# Nanobody design against a DUF2383 domain-containing protein from Clostridia

Target sequence: MDKLSQEYMLNIMFNESIDREQLLLKKYDDIFDKIKDKEIKNMLKEFSKNSREHIDILKDKMIALNIKKT

Starting nanobody (each chain is numbered sequentially): QVQLVESGGGLVQTGGSLRLSCAASGRTLSNYGVGWFRQAPGKEREFVSSILWKFDNTFYANSVKGRFTISRDNAKNTVYLQMNSLKAEDTAVYYCAATNDITGRYSDPSSYDYWGQGTQVTVSS

Computed backbone of the complex, before any changes:
């Protein structure tokens, strides 16, 4: 895969991945206080932590690669 | 509008401990991300630790992992930073910051909209 094609595919991957992680985090945030099941709340805590870390890493890499969020 | 006031700074010997407090007023922090940043003279402000309040998710800079602990107290609307095993390089002004946009970079000062005035921590040998 040449460098130009790889840059195009990485641009799509980063933007779509960030959008998905941000959407998931918003969904976890919207429902968390409505859930009483302790196991589900613990699951959401873990999922929200993972999504937060992924967003940070993805944005760091986008900056390093000079990729703009669309 | 959120107002943040840090306290608990001071002078401590290496190996010692301090607990910083960040009391919030104006709004509860329940929908906020809260971070601690520090700035030594002549250096840029750097990330120390953060908490995503609702979930009690905590994050740390590599330089403080295992020594510092961030926590929250819902009743007091306050975030704490427990600093143990302090080193000379921990000397800085420590700032508390908050944002209600939890989707930004938690380690980037530009992600935070509200800032406290800072509290001085000095670690002497």
């Amino acid at each position: 895969m040449d460098k130009l094609s790889q840059e195009y595919m990485l641009n799509i991957m980063f933007n779509e991945s960030i959008d998905r992680e941000q959407l998931l985090l918003k969904k976890y945030d919207d429902i968390f206080d409505k859930i009483k099941d302790k196991e589900i709340k613990n699951m959401l805590k873990e999922f929200s932590k993972n999504s937060r870390e992924h967003i940070d890493i993805l944005k760091d890499k986008m900056i390093a690669l000079n990729i703009k969020k669309t | 509008q959120v107002q943040l006031v840090e306290s608990g700074g001071g002078l401590v010997q290496t190996g010692g401990s301090l607990r910083l407090s960040c009391a919030a007023s104006g709004r509860t922090l329940s929908n906020y991300g809260v971070g601690w940043f520090r700035q030594a003279p002549g250096k840029e402000r750097e990330f120390v630790s953060s908490i995503l309040w609702k979930f009690d998710n905590t994050f740390y800079a590599n330089s403080v992992k295992g020594r510092f602990t961030i926590s929250r107290d819902n009743a007091k609307n306050t975030v704490y930073l427990q600093m143990n095993s302090l080193k000379a390089e921990d000397t800085a002004v420590y700032y508390c910051a908050a944002t209600n946009d939890i989707t930004g970079r938690y380690s980037d000062p530009s992600s935070y909209d509200y800032w406290g005035q800072g509290t001085q921590v000095t670690v002497s040998s």

All structures and binding outcomes here are computed predictions, with no affinity measurements behind them.

## The CDR3 loop

The first variant pairs G104A with Y106P in the binder's CDR3, and predicted binding is reduced. In the starting baseline, the backbones of G104 and Y106 hydrogen-bond to target R52 and D56, respectively. The variant has no reliable pose. Both edits restrict the backbone and proline cannot donate a hydrogen bond, so either could disrupt the loop.

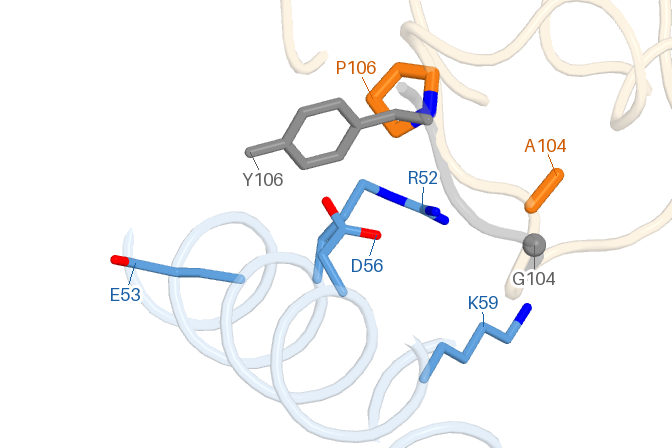
G104A and Y106P near target R52, E53, D56 and K59, with old side chains gray, new ones orange and target residues blue. Dashes in these pictures mark polar contacts in a single prediction; only those that persist from model to model count as bonds in the text.

T103N with R105Y improves predicted binding and becomes the baseline. N103 adds a hydrogen bond to target Q22 but gives up packing on K26. Y105 trades a salt bridge with target D60 for a hydrogen bond, and its ring extends packing from D56 and K59 to D60 and I63. Either edit may supply the gain.

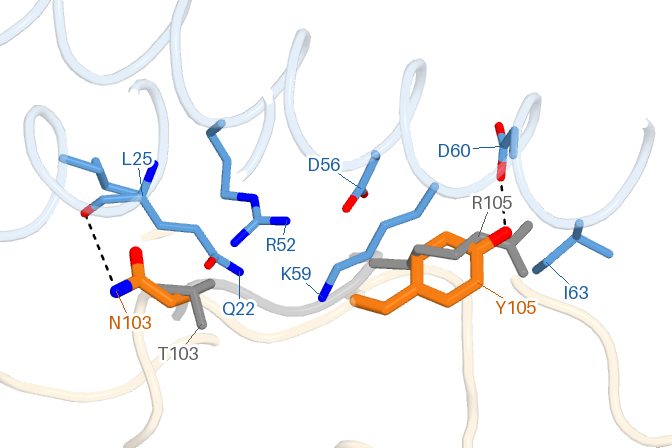
R105Y and T103N with target Q22, D56, K59, D60 and I63.

## CDR2 side chains and the CDR3 backbone

Combining F55V, F59V and I102V sharply reduces predicted binding. In CDR2, F55 normally lies against target Y28, D29, F32, K45 and S48, and F59 against K49, R52 and E53. The binder's I102 covers target L25 and D29. No dependable pose emerges, perhaps because three smaller side chains bury too little surface.

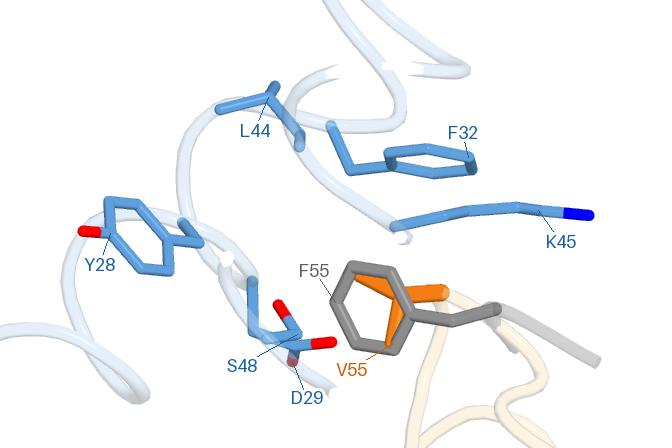
F55V with target Y28, D29, F32, K45 and S48.

With G104R alone, predicted binding is greatly reduced. The backbone bond to target R52 survives, but binder Y105 loses its packing on target D60 and I63, and Y106 its backbone bond to D56. The loop may need glycine's small size or flexibility to seat these neighbours.

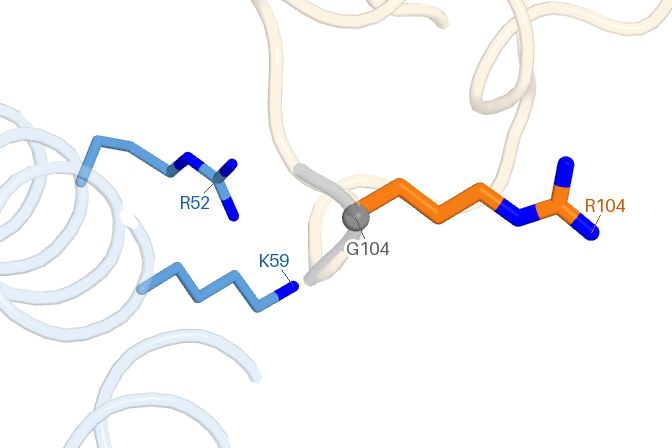
G104R with target R52 and K59.

K54N, in CDR2, also brings a large reduction in predicted binding. The lysine forms salt bridges with target D29 and D33, bonds to the D29 backbone and rests against F32. The shorter, neutral asparagine yields no reliable pose, suggesting that reach, charge or both matter.

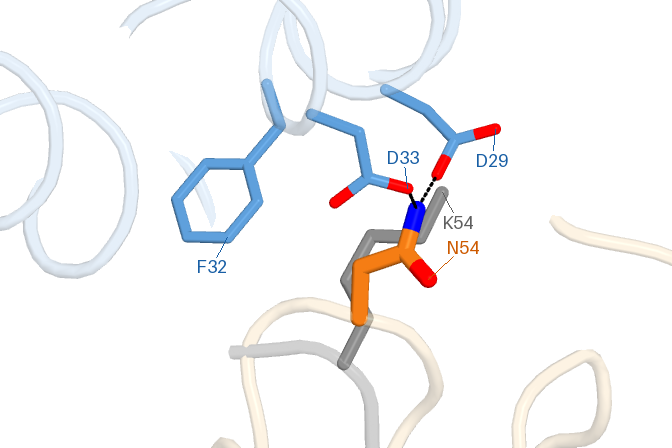
K54N with target D29, F32 and D33.

Predicted binding is reduced by F59D. The ring's packing on target K49, R52 and E53 disappears, and the new carboxylate sits near target D56. Lost surface and charge repulsion are both plausible causes.

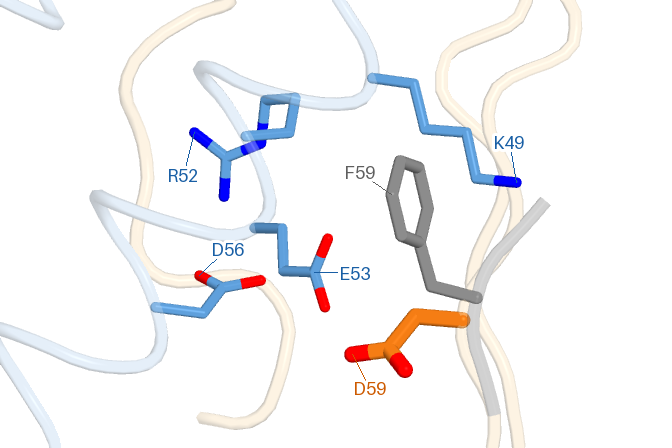
F59D with target K49, R52, E53 and D56.

F55W, N57L and Y106R together reduce predicted binding sharply. W55 adds contact with target L44 and a hydrogen bond to D29, while R106 forms a salt bridge with target D56. However, L57 cannot make the asparagine's hydrogen bonds to target S48 and the K45 backbone, and binder I102 comes away from L25 and D29. These losses may outweigh the gains.

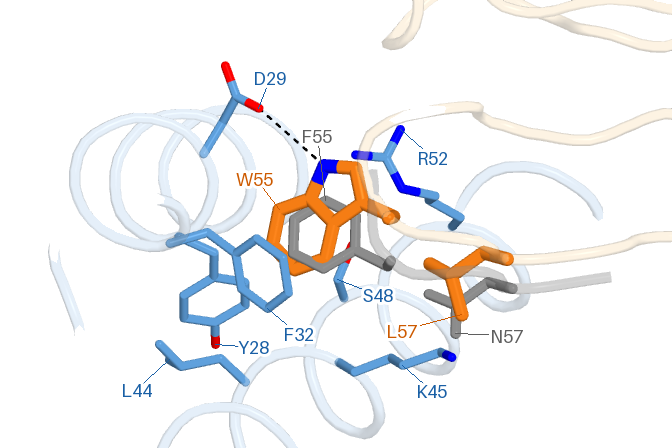
F55W and N57L with target D29, F32, L44, K45 and S48.

For I102P, predicted binding is reduced. Proline keeps the backbone bond to target R52 but no longer covers L25 and D29, and binder G104 loses its own bond to R52. New contacts elsewhere apparently do not compensate.

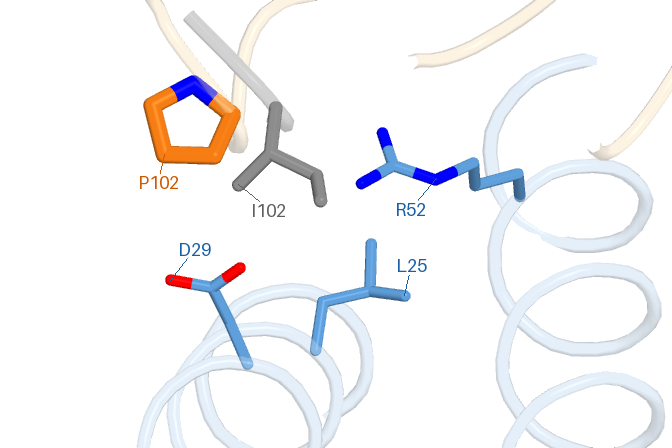
I102P with target L25, D29 and R52.

## CDR3 and the target's acidic residues

N103T, Y106R and S110E give improved predicted binding, and all three enter the baseline. The restored T103 packs on target Q22 and L25. R106 keeps the backbone bond to target D56 and adds salt bridges with E53 and D56, which plausibly offset its closeness to the positive R52. Position 110 has no lasting target contact before or after. No edit is isolated, and Y106R also appeared in a variant that fared poorly.

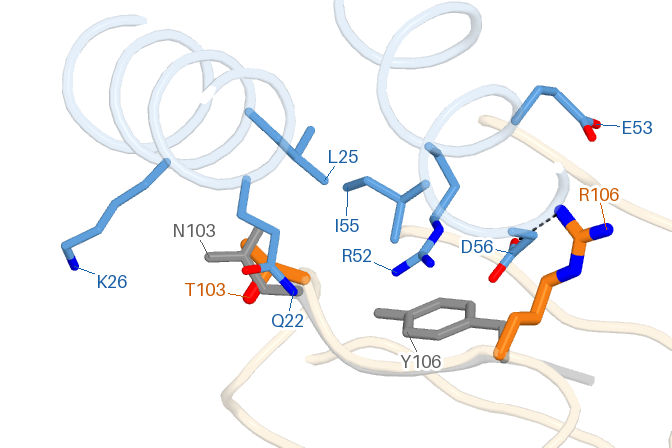
N103T and Y106R with target Q22, L25, R52, E53 and D56.

F55I, I102Y and Y105N leave predicted binding essentially unchanged, so the baseline stays. I55 touches a narrower patch, target F32, L44 and K45, while Y102 reaches Q22 and L25. N105 keeps the hydrogen bond to target D60 but loses K59 and I63. Binder K54 also loses its salt bridges, which new contacts from T103 to target I18 and K69 may help balance.

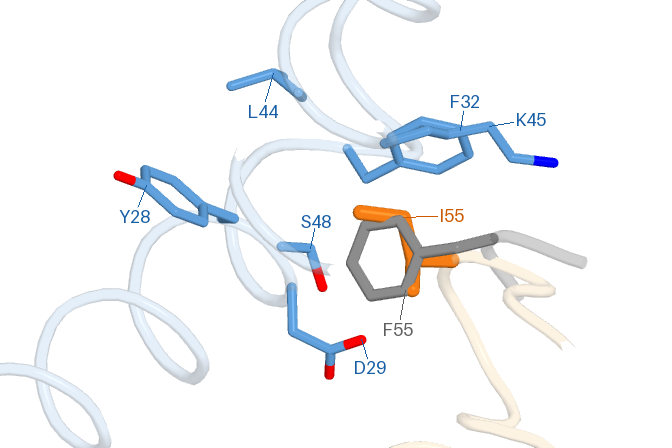
F55I with target Y28, D29, F32, L44 and K45.

Predicted binding is much reduced with N100D, Y105K and R106Y. Position 100 makes no steady target contact in either form. K105 gains a salt bridge with target D60 but leaves K59 and I63, and Y106 gives up the salt bridges with E53 and D56. The drop is consistent with those losses, although an indirect effect of D100 is possible.

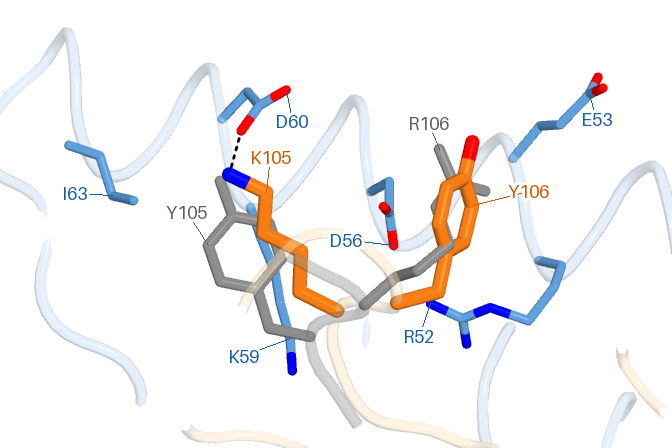
Y105K and R106Y with target E53, D56, K59, D60 and I63.

## The CDR2 face

The combination of L52F, F55R and T103I greatly reduces predicted binding. In the baseline, binder L52 rests on target R52, F55 on the patch around F32, and T103 on Q22 and L25. The variant finds no trustworthy pose. Putting a charge on that largely nonpolar patch is one possible cause, and added bulk at the other two positions is another.

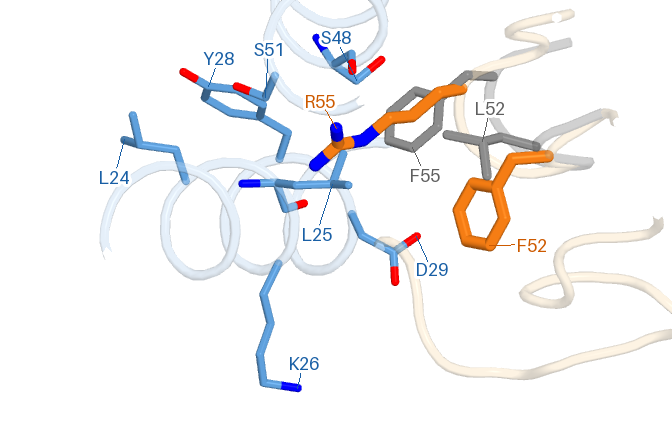
F55R and L52F, laid onto the baseline pose, with target L25, Y28, D29 and S48.

N57D on its own causes a steep reduction in predicted binding. Aspartate lacks the amide that can donate hydrogen bonds to target S48 and the K45 backbone, and it only grazes K49 and R52. Binder F59 loses its packing too. The amide probably helps position this part of CDR2.

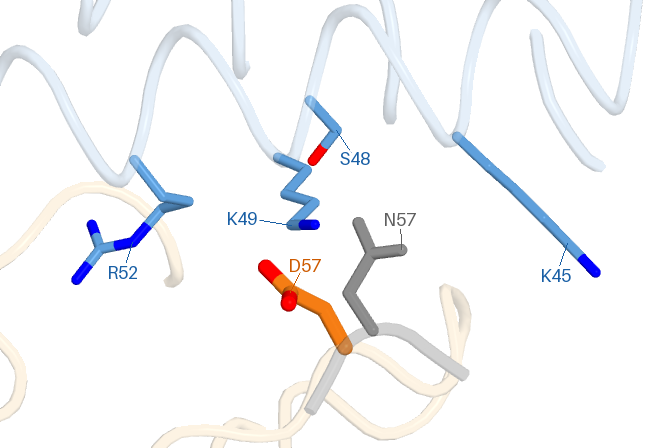
N57D with target K45, S48, K49 and R52.

With N57F, Y105H and R106G, predicted binding is strongly reduced. The edits remove the amide facing target K45 and S48, shrink the ring lying on K59 and I63, and delete the charge paired with E53 and D56. Without a reliable pose, their effects cannot be separated.

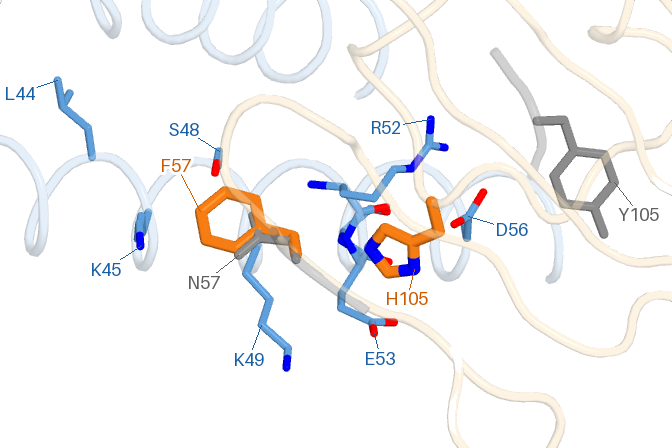
Y105H and N57F, laid onto the baseline pose, with target K45, S48, K49, R52 and D56.

The single edit F55H leaves predicted binding greatly reduced. Histidine hydrogen-bonds to target D29 but loses Y28 and K45, and binder R106 loses its salt bridge with target E53. Since isoleucine was tolerated in combination, nonpolar bulk seems to matter more here than a ring as such.

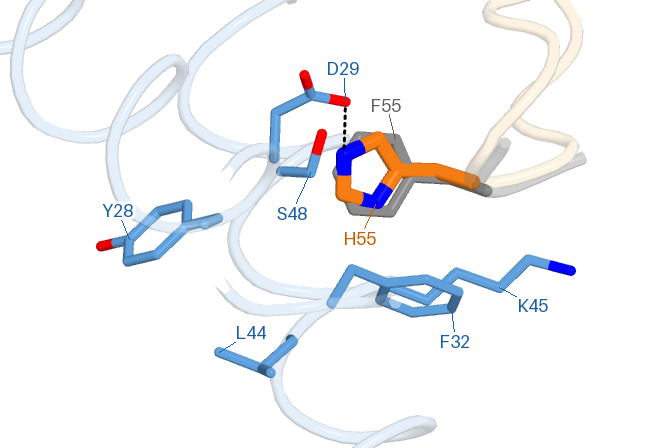
F55H with target Y28, D29, F32, K45 and S48.

## CDR1 and the neighbouring loops

Predicted binding is about unchanged after G33E, Y105R and E110S, and the baseline is kept. In CDR1, where glycine made no steady contact, E33 forms a salt bridge with target R52. R105 pairs with target D60 and still touches K59 and I63, but no longer packs on D56. Position 110 remains without steady contact. Gains and losses may cancel.

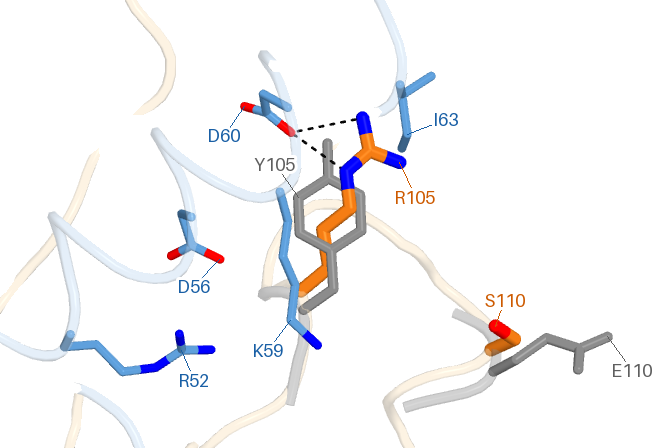
Y105R and E110S with target R52, D56, K59, D60 and I63.

K54Y plus F59I reduces predicted binding by a wide margin. The pair removes the charge facing target D29 and D33 and the ring against K49 and R52, and no credible pose results. This agrees with the earlier single edits at both positions.

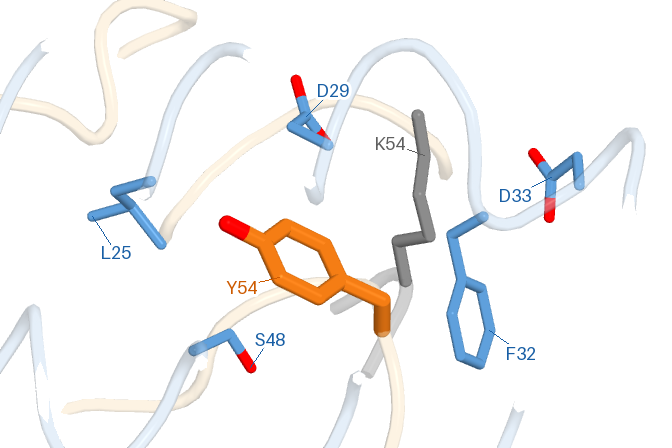
K54Y, laid onto the baseline pose, with target D29, F32 and D33.

G33E alone improves predicted binding and is carried forward. The glutamate again forms a salt bridge with target R52, the likely source of the gain. This suggests that Y105R, E110S or both masked its benefit earlier.

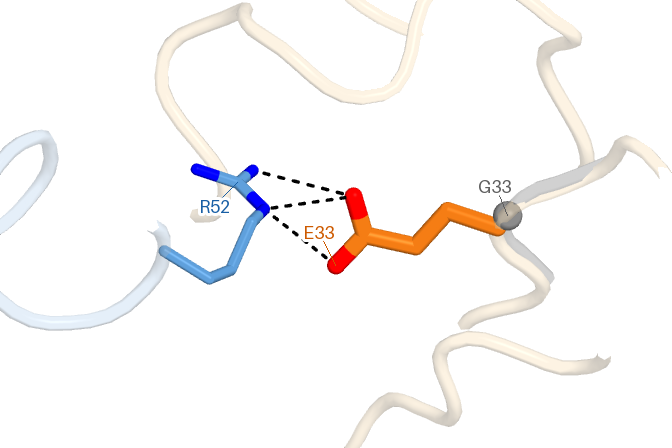
G33E with target R52.

## What the target wants

The best design carries G33E, R105Y, Y106R and S110E relative to the start. Its predicted binding is greatly improved, with moderate confidence in the modelled interface.

Final sequence: QVQLVESGGGLVQTGGSLRLSCAASGRTLSNYEVGWFRQAPGKEREFVSSILWKFDNTFYANSVKGRFTISRDNAKNTVYLQMNSLKAEDTAVYYCAATNDITGYRSDPESYDYWGQGTQVTVSS

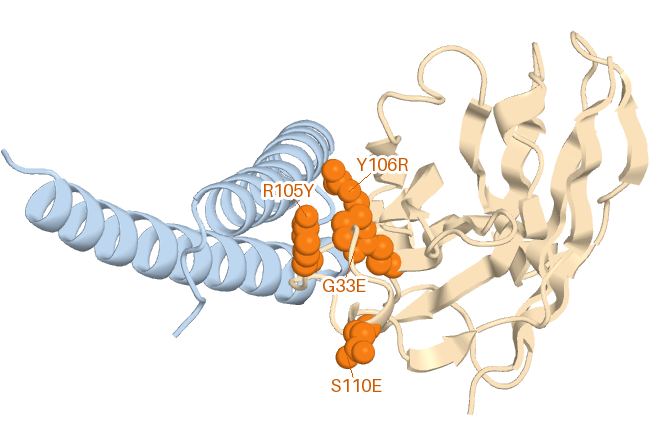
The final complex, with the target pale blue, the binder pale orange and side chains that differ from the start as orange spheres.

The predictions favor a binder that surrounds target R52, with glutamate at 33 for a salt bridge, L52 and F59 for packing, and backbone hydrogen bonds from 102 and 104.

In CDR2, they favor lysine at 54 facing target D29 and D33, a large nonpolar side chain at 55 against F32, and asparagine at 57 bonding to the K45 backbone. In CDR3, they favor a bulky residue at 102 on target L25, threonine at 103 beside Q22, and glycine at 104. Tyrosine at 105 along target D56 to I63 and arginine at 106 between E53 and D56 also appear suitable, although both were tested only alongside other edits. The contacts give no reason to prefer glutamate at 110.

The predictions argue against aspartate at 57 or 59, asparagine at 54, histidine at 55, proline at 102 and arginine at 104. A new hydrogen bond or salt bridge looks most useful when the existing packing stays in place.